User: The target is the toxin component of a toxin-antitoxin system from an unclassified Sulfuricurvum.

Target sequence: MQKMIIDGNFRITSSALIDAAMIDYDSKEIKRIVLSLVPKDFYKSMPSHKNEMFWQDVYHKTIQEDGITLYIKLQIVKDAIIISFKEK

Starting nanobody, numbered sequentially: QVKLEESGGGLVQAGGSLRLSCAASERISGRYAMAWFRQAPGAEREFVAVIIWSSGKTYYADSVKGRFTISRDNAKVTVYLQMNNLKREDTAVYFCAVHVRDSDDPDDDGDVYWGQGTQVTVSS

Predicted starting complex, target first:
């Protein structure tokens, strides 16, 4: 996952960009936070509502400086796609 | 299904101003936001601004803060983008978007509906 993001093999959905903007996170901050995810942040896996053959991983990441917890959903098929990035 | 009609694009000299409009074809149920994105040739679509419909609260990309203003007309479900002090790097196709989330389920990503885009070209 981190290797794909570092190599530029990832995308961010429009809904994730909109939700992130509401908490003052731009695409650079989204990328930085996703690269910082560790196994302890993992919450669950779920199938995509749009295509049940694709699996999506949900993380809960607490940002200590701001006291907020983020809901982050990633889909890893060929490329990493950030499906959701919003305050929990 | 919501349809979005954009207008107001065109050619403008650097330092100039344009006002974009986007009208929704019908009232939108649920919680929603209206947004502007832009896409330059060969680039990915980039967030510009969003207005939360219920509260009127606005958010902007850093690259446009202080120069662009998003606003609304509640009666017509119409969003505007006032673009001042335009720069050559603002040249792009500007897209109107509606982000609808009518569920409290955190696993619901919502839906995004797009307009056709309107060209803005900033010349020197």

Expert: All structures and shifts in binding here are computed, not measured.

User: What does Y59R+R101H do to the nanobody?

Expert: It gives a better predicted binder. In CDR2, Y59 rests against target A21 and M22; arginine keeps both contacts and adds a salt bridge to D24 in a target loop. In CDR3, H101 trades a salt bridge with target D19 for a hydrogen bond, but avoids the like charge near target K86. Either change could help, and this variant becomes the parent.

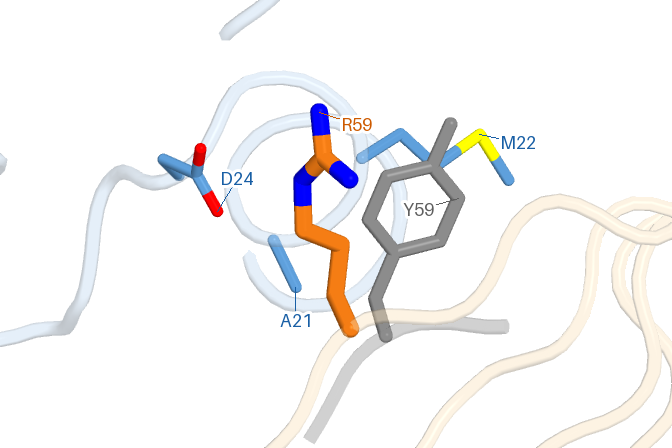
Y59R beside target A21, M22 and D24, with the old side chain gray, the new one orange and target residues blue. Throughout, dashed lines are the polar contacts of just the one model drawn; the discussion ignores those that don't recur across predictions.

User: What about H99F, in CDR3?

Expert: It is predicted to bind more weakly. H99 lies against S15, I18 and D19 of a target helix and hydrogen-bonds to D19. Phenylalanine touches target S14, S15 and I18 but cannot make that bond, and binder V112 loses its contacts with the helix. The smaller, polar ring seems to fit better.

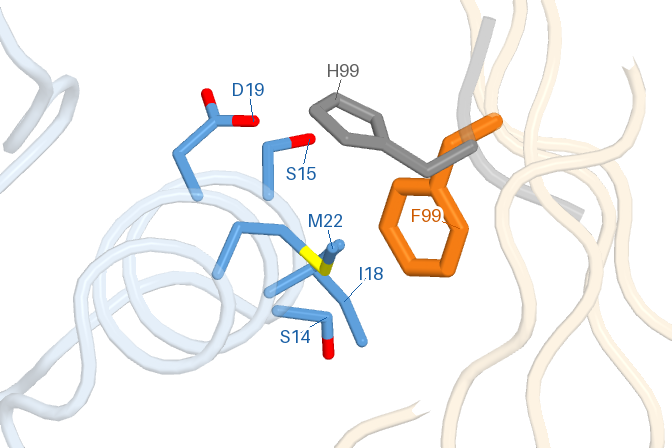
H99F with target S14, S15, I18, D19 and M22.

User: And I52Y, in CDR2?

Expert: This is a predicted gain. Isoleucine only touches target M22. Tyrosine keeps that contact and hydrogen-bonds to the target backbone at I18 and M22, while binder R59 gains a bond to the backbone of target A21. The hydroxyl probably anchors CDR2 to the helix. Y52 joins the parent.

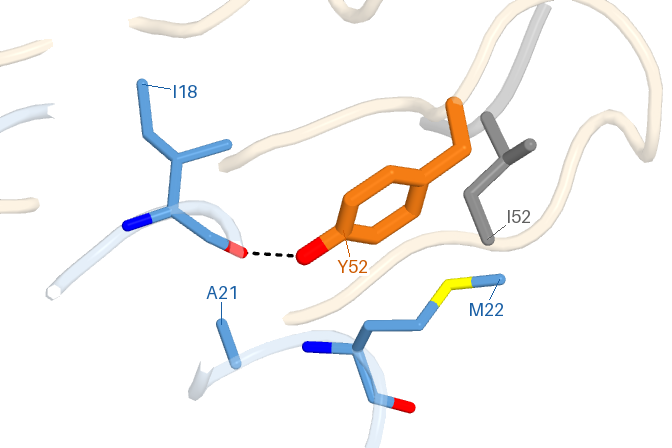
I52Y with target I18, A21 and M22.

User: How does A35I, in CDR1, fare?

Expert: The variant is a poorer predicted binder. Both side chains touch target I18, so the extra bulk finds no new partner, and binder H99 shifts its hydrogen bond from target D19 to S15. Space here may be tight.

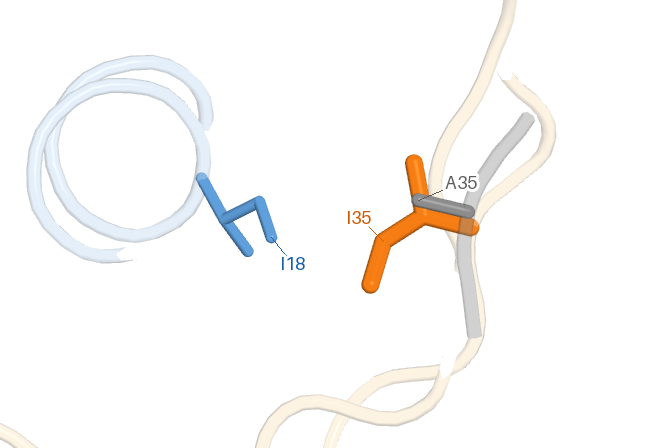
A35I next to target I18.

User: What happens with P106K+D107K, in CDR3?

Expert: The pair is predicted to be severely damaging. In the parent, P106 makes a backbone hydrogen bond to target K86. D107 forms a salt bridge with target K44, touches M46, and hydrogen-bonds to Y71 and, through backbone, K73. The lysines keep almost none of this, the pose moves, and binder D109 loses its salt bridge to target K73. These lysine-rich target strands probably repel added positive charge.

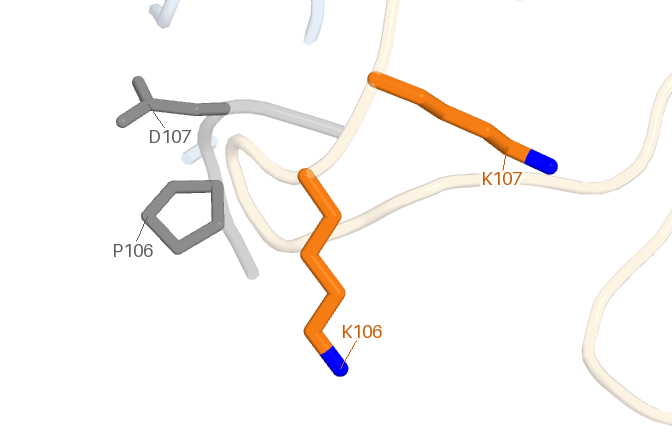
P106K+D107K, with the old binder laid onto the new pose and no target residue close enough to draw.

User: And H101R+P106F?

Expert: That variant is predicted to bind more tightly. R101 restores the salt bridge to target D19. F106 keeps proline's backbone bond to target K86 and adds contacts with Y71, K86 and K88, plausibly because a ring suits a tyrosine and the hydrocarbon stems of lysines. The credit cannot be divided, and both changes enter the parent.

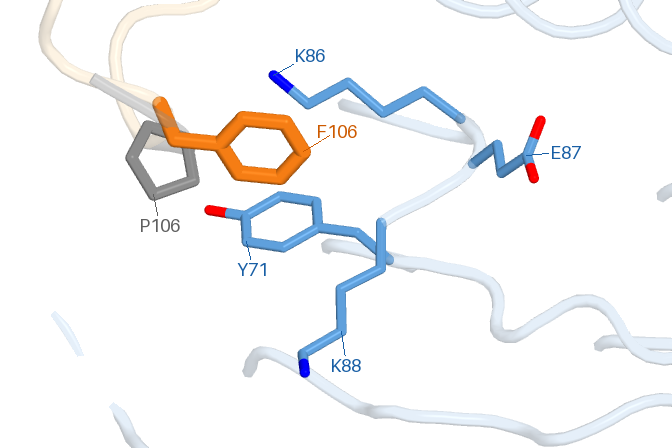
P106F with target Y71, K86, E87 and K88.

User: What does D109W do in the same loop?

Expert: It brings a large predicted loss. D109 forms a salt bridge with K73 on a target strand, whereas with tryptophan the nanobody cannot be placed reliably at all. Lost charge and added bulk could both contribute.

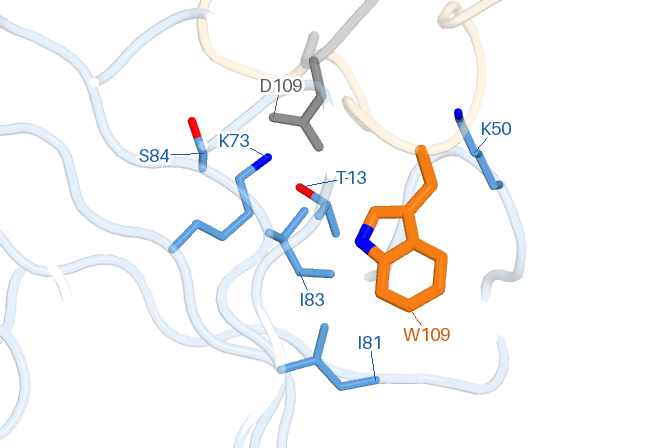
D109W laid onto the parent's pose, with target T13, K50, K73, I81, I83 and S84.

User: What if the only change is R59Y?

Expert: Predicted binding weakens. Tyrosine touches target A21 and M22 and hydrogen-bonds to the M22 backbone, but gives up arginine's salt bridge with target D24. That charge pair appears to be worth more, which supports a role for Y59R in the first variant's gain.

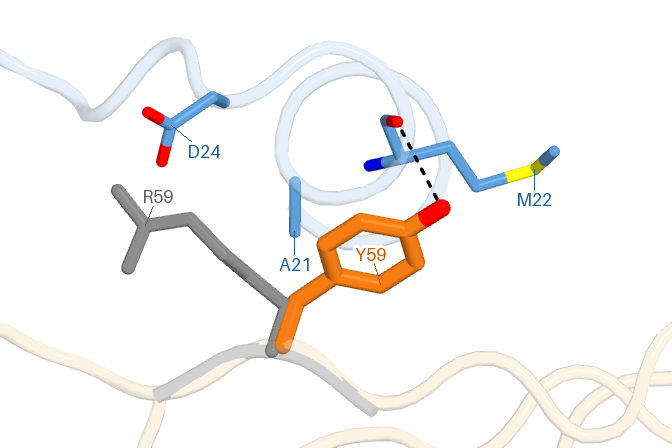
R59Y with target A21, M22 and D24.

User: And R59Y+H99F?

Expert: This too is a poorer predicted binder. Position 59 loses its salt bridge to target D24, although binder K65 picks one up. F99 adds target S14 to histidine's contacts with S15 and I18, but binder A35 and V112 lose touch with the helix and Y52 drops one backbone bond. The result agrees with each change made singly.

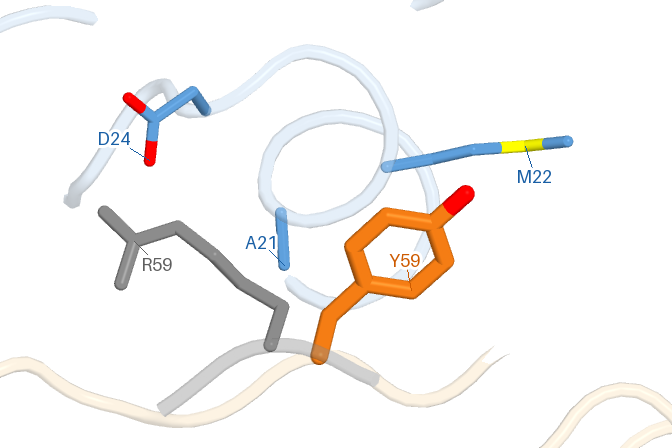
R59Y, from the variant with H99F, beside target A21, M22 and D24.

User: What about Y52I+H99F?

Expert: The combination is predicted to be damaging. I52 still touches target M22 but cannot make tyrosine's two hydrogen bonds to the backbone. F99 again reaches target S14, while binder A35 and V112 lose their helix contacts. Both changes probably cost something, given their earlier single comparisons.

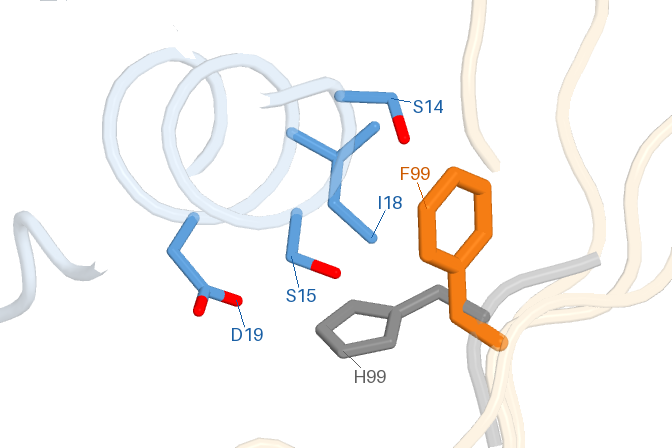
H99F with target S14, S15, I18 and D19.

User: How does F106L+D107F come out?

Expert: It is predicted to bind far more weakly. L106 retains the backbone bond to target K86 and contact with Y71 and K88, though it no longer lies against K86. F107 touches target Y43, K44, M46 and Y71, but loses aspartate's salt bridge and hydrogen bonds. Nonpolar contact seems a poor substitute for that network, though leucine may share the blame.

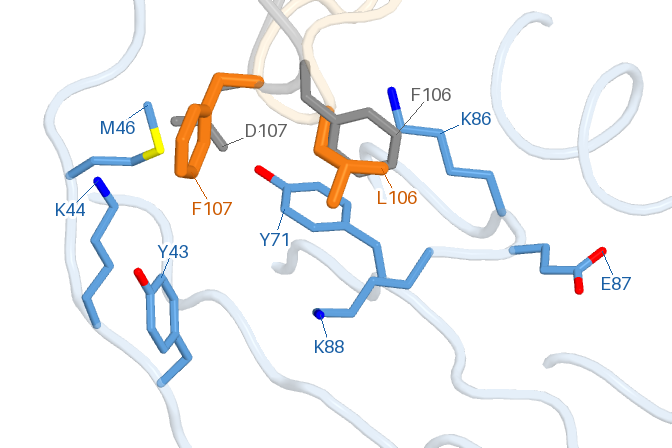
F106L+D107F with target Y43, K44, M46, Y71, K86, E87 and K88.

User: And R59Y+D102N?

Expert: The predicted loss is large. Y59 again gives up the salt bridge to target D24. In CDR3, neither D102 nor N102 makes a lasting target contact, so the contacts do not explain why this fares worse than R59Y alone. The aspartate might shape the loop or attract the target's lysines from a distance.

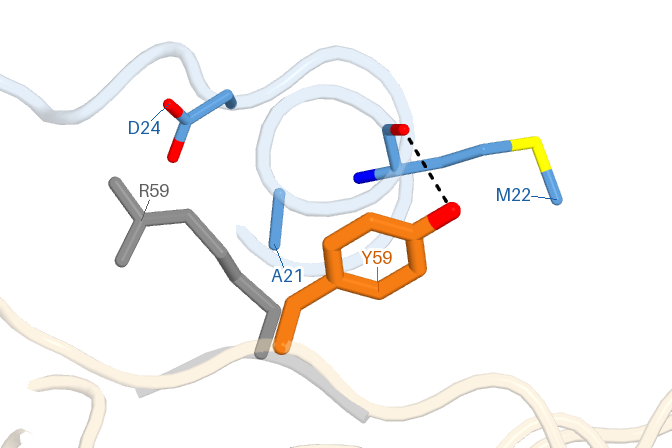
R59Y, from the variant with D102N, beside target A21, M22 and D24.

User: What does Y52T+D109N do?

Expert: It makes a much poorer predicted binder. T52 touches target M22 but lacks tyrosine's bonds to the backbone, presumably because its hydroxyl cannot reach. N109 is about the size of aspartate but neutral, and exchanges the salt bridge with target K73 for a hydrogen bond to S84. Two separate anchors go at once.

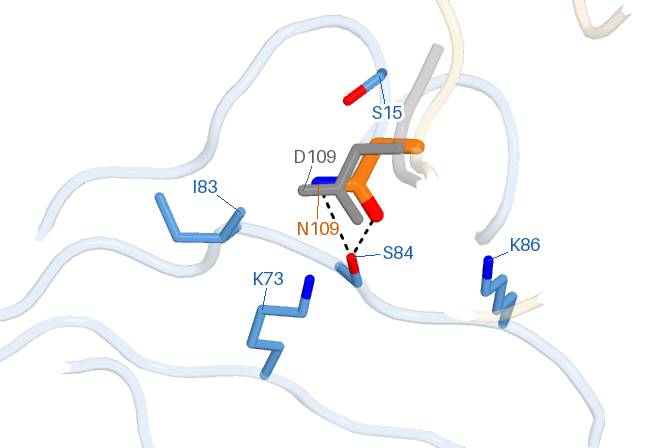
D109N, from the variant with Y52T, among target S15, K73, I83, S84 and K86.

User: And Y52F+D107W?

Expert: Predicted binding falls sharply. F52 touches target I18 and M22, but without the hydroxyl it forms neither hydrogen bond. W107 keeps only the backbone bond to target K73, losing aspartate's interactions with K44, M46 and Y71. Both changes remove polar groups, and their costs cannot be separated.

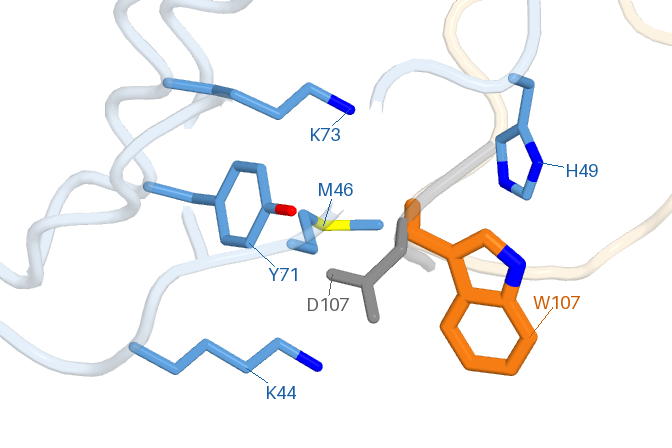
D107W with target K44, M46, H49, Y71 and K73.

User: What about Y52S+D109N?

Expert: It is predicted to be highly damaging. Like threonine, S52 keeps only the contact with target M22. N109 now hydrogen-bonds to target S15, S84 and K86, but the salt bridge to K73 is still missing. These neutral bonds apparently cannot make up for the losses at both positions.

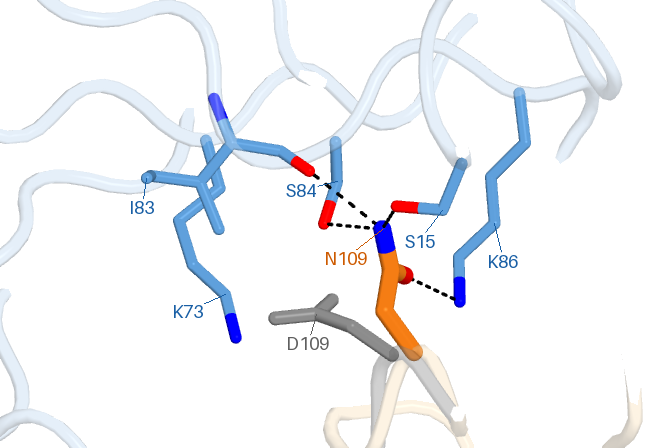
D109N, from the variant with Y52S, among target S15, K73, I83, S84 and K86.

User: How does R59Y+D108E fare?

Expert: This variant is predicted to bind much more weakly. Y59 forfeits the salt bridge to target D24. In CDR3, D108 only grazes target H49 and K86, while the longer glutamate lies against H49 and hydrogen-bonds to it. The contacts do not account for the drop beyond R59Y alone; the extra length may strain the loop.

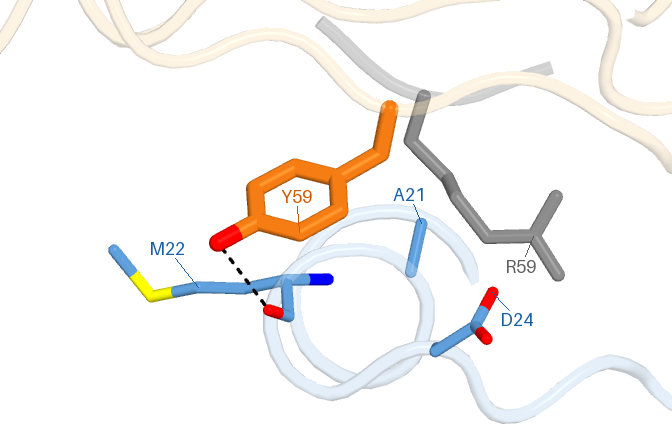
R59Y, from the variant with D108E, beside target A21, M22 and D24.

User: And A33F+D109F?

Expert: The outcome is a heavy predicted loss. In CDR1, A33 hardly reaches target I18. F33 contacts both I18 and M22, but binder Y52 loses its two bonds to their backbone, perhaps through crowding. F109 touches target I83 in place of the salt bridge with K73. Either exchange of polar bonds for bulk could be responsible.

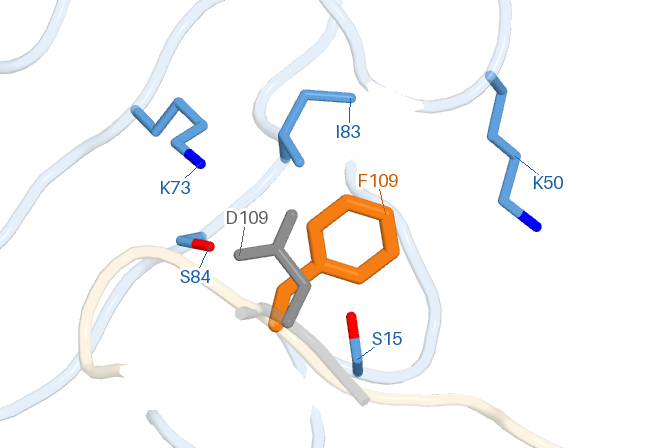
D109F with target S15, K50, K73, I83 and S84.

User: What happens with Y52N+F106M?

Expert: It is a poorer predicted binder. N52 touches target M22 without making tyrosine's hydrogen bonds. M106 preserves phenylalanine's contacts with target Y71, K86 and K88, including the backbone bond. That points toward position 52 as the cause, though neither change is tested alone.

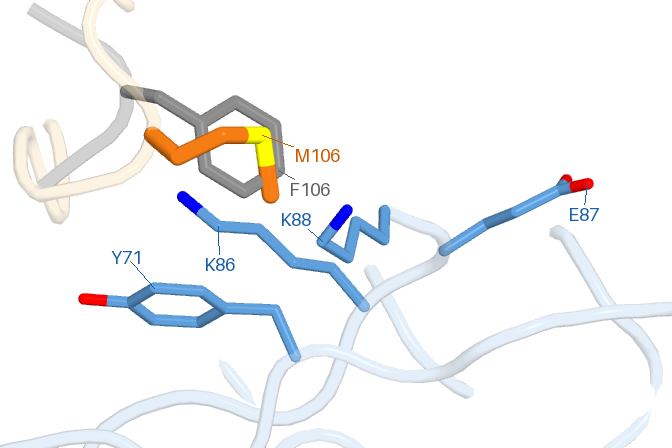
F106M with target Y71, K86, E87 and K88.

User: And G56D, in CDR2?

Expert: It is predicted to be tolerated, leaving binding about the same. Neither glycine nor aspartate holds a contact with the target, so the added charge seems to have no partner. The parent stays unchanged.

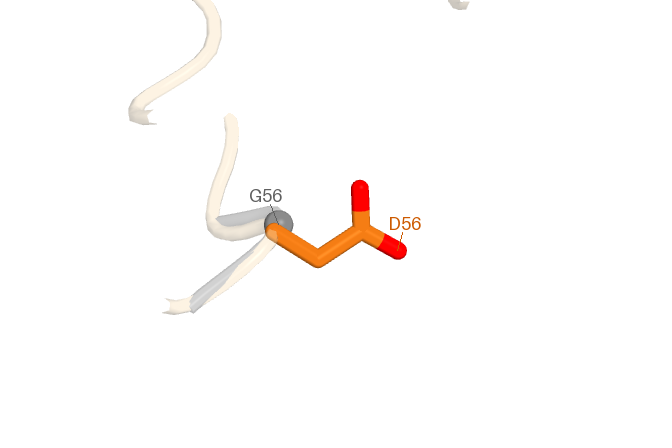
G56D, with no target residue close enough to draw.

User: Which design is best overall, and what does this target want from a binder?

Expert: The best carries I52Y+Y59R+P106F, with position 101 back at its original arginine. It is a far better predicted binder than the start, though its modelled interface is only moderately confident.

Final sequence: QVKLEESGGGLVQAGGSLRLSCAASERISGRYAMAWFRQAPGAEREFVAVIYWSSGKTRYADSVKGRFTISRDNAKVTVYLQMNNLKREDTAVYFCAVHVRDSDDFDDDGDVYWGQGTQVTVSS

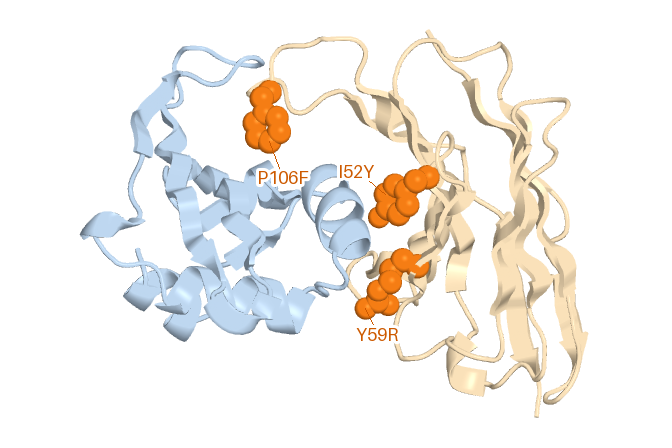
The final complex, with the target pale blue, the binder pale orange and side chains that differ from the start as orange spheres.

Along the target helix from S14 to M22, the predictions favor a close fit with well-placed polar groups. The binder does best with a small A35 against target I18, histidine at 99, and tyrosine at 52, long enough to hydrogen-bond to the target backbone. Framework residues F37, F47 and W114 also contact this helix. Binder R59 pairs with target D24 and R101 with target D19, though the advantage of R101 over histidine is not isolated.

On the target's lysine-rich strands, the predictions favor an acidic CDR3, with D107 meeting target K44 and Y71, and D109 meeting target K73. Binder D111 also pairs with target K50 in the final model. A large hydrophobic side chain appears to suit position 106, against target Y71, K86 and K88.

The predictions argue against lysines at binder positions 106 and 107 together, extra bulk at 35 or 99, and losing the reach or hydroxyl of Y52. D102 and D108 seem safest left alone despite making little contact. Above all, every variant that replaces D107 or D109 is predicted to bind far more weakly.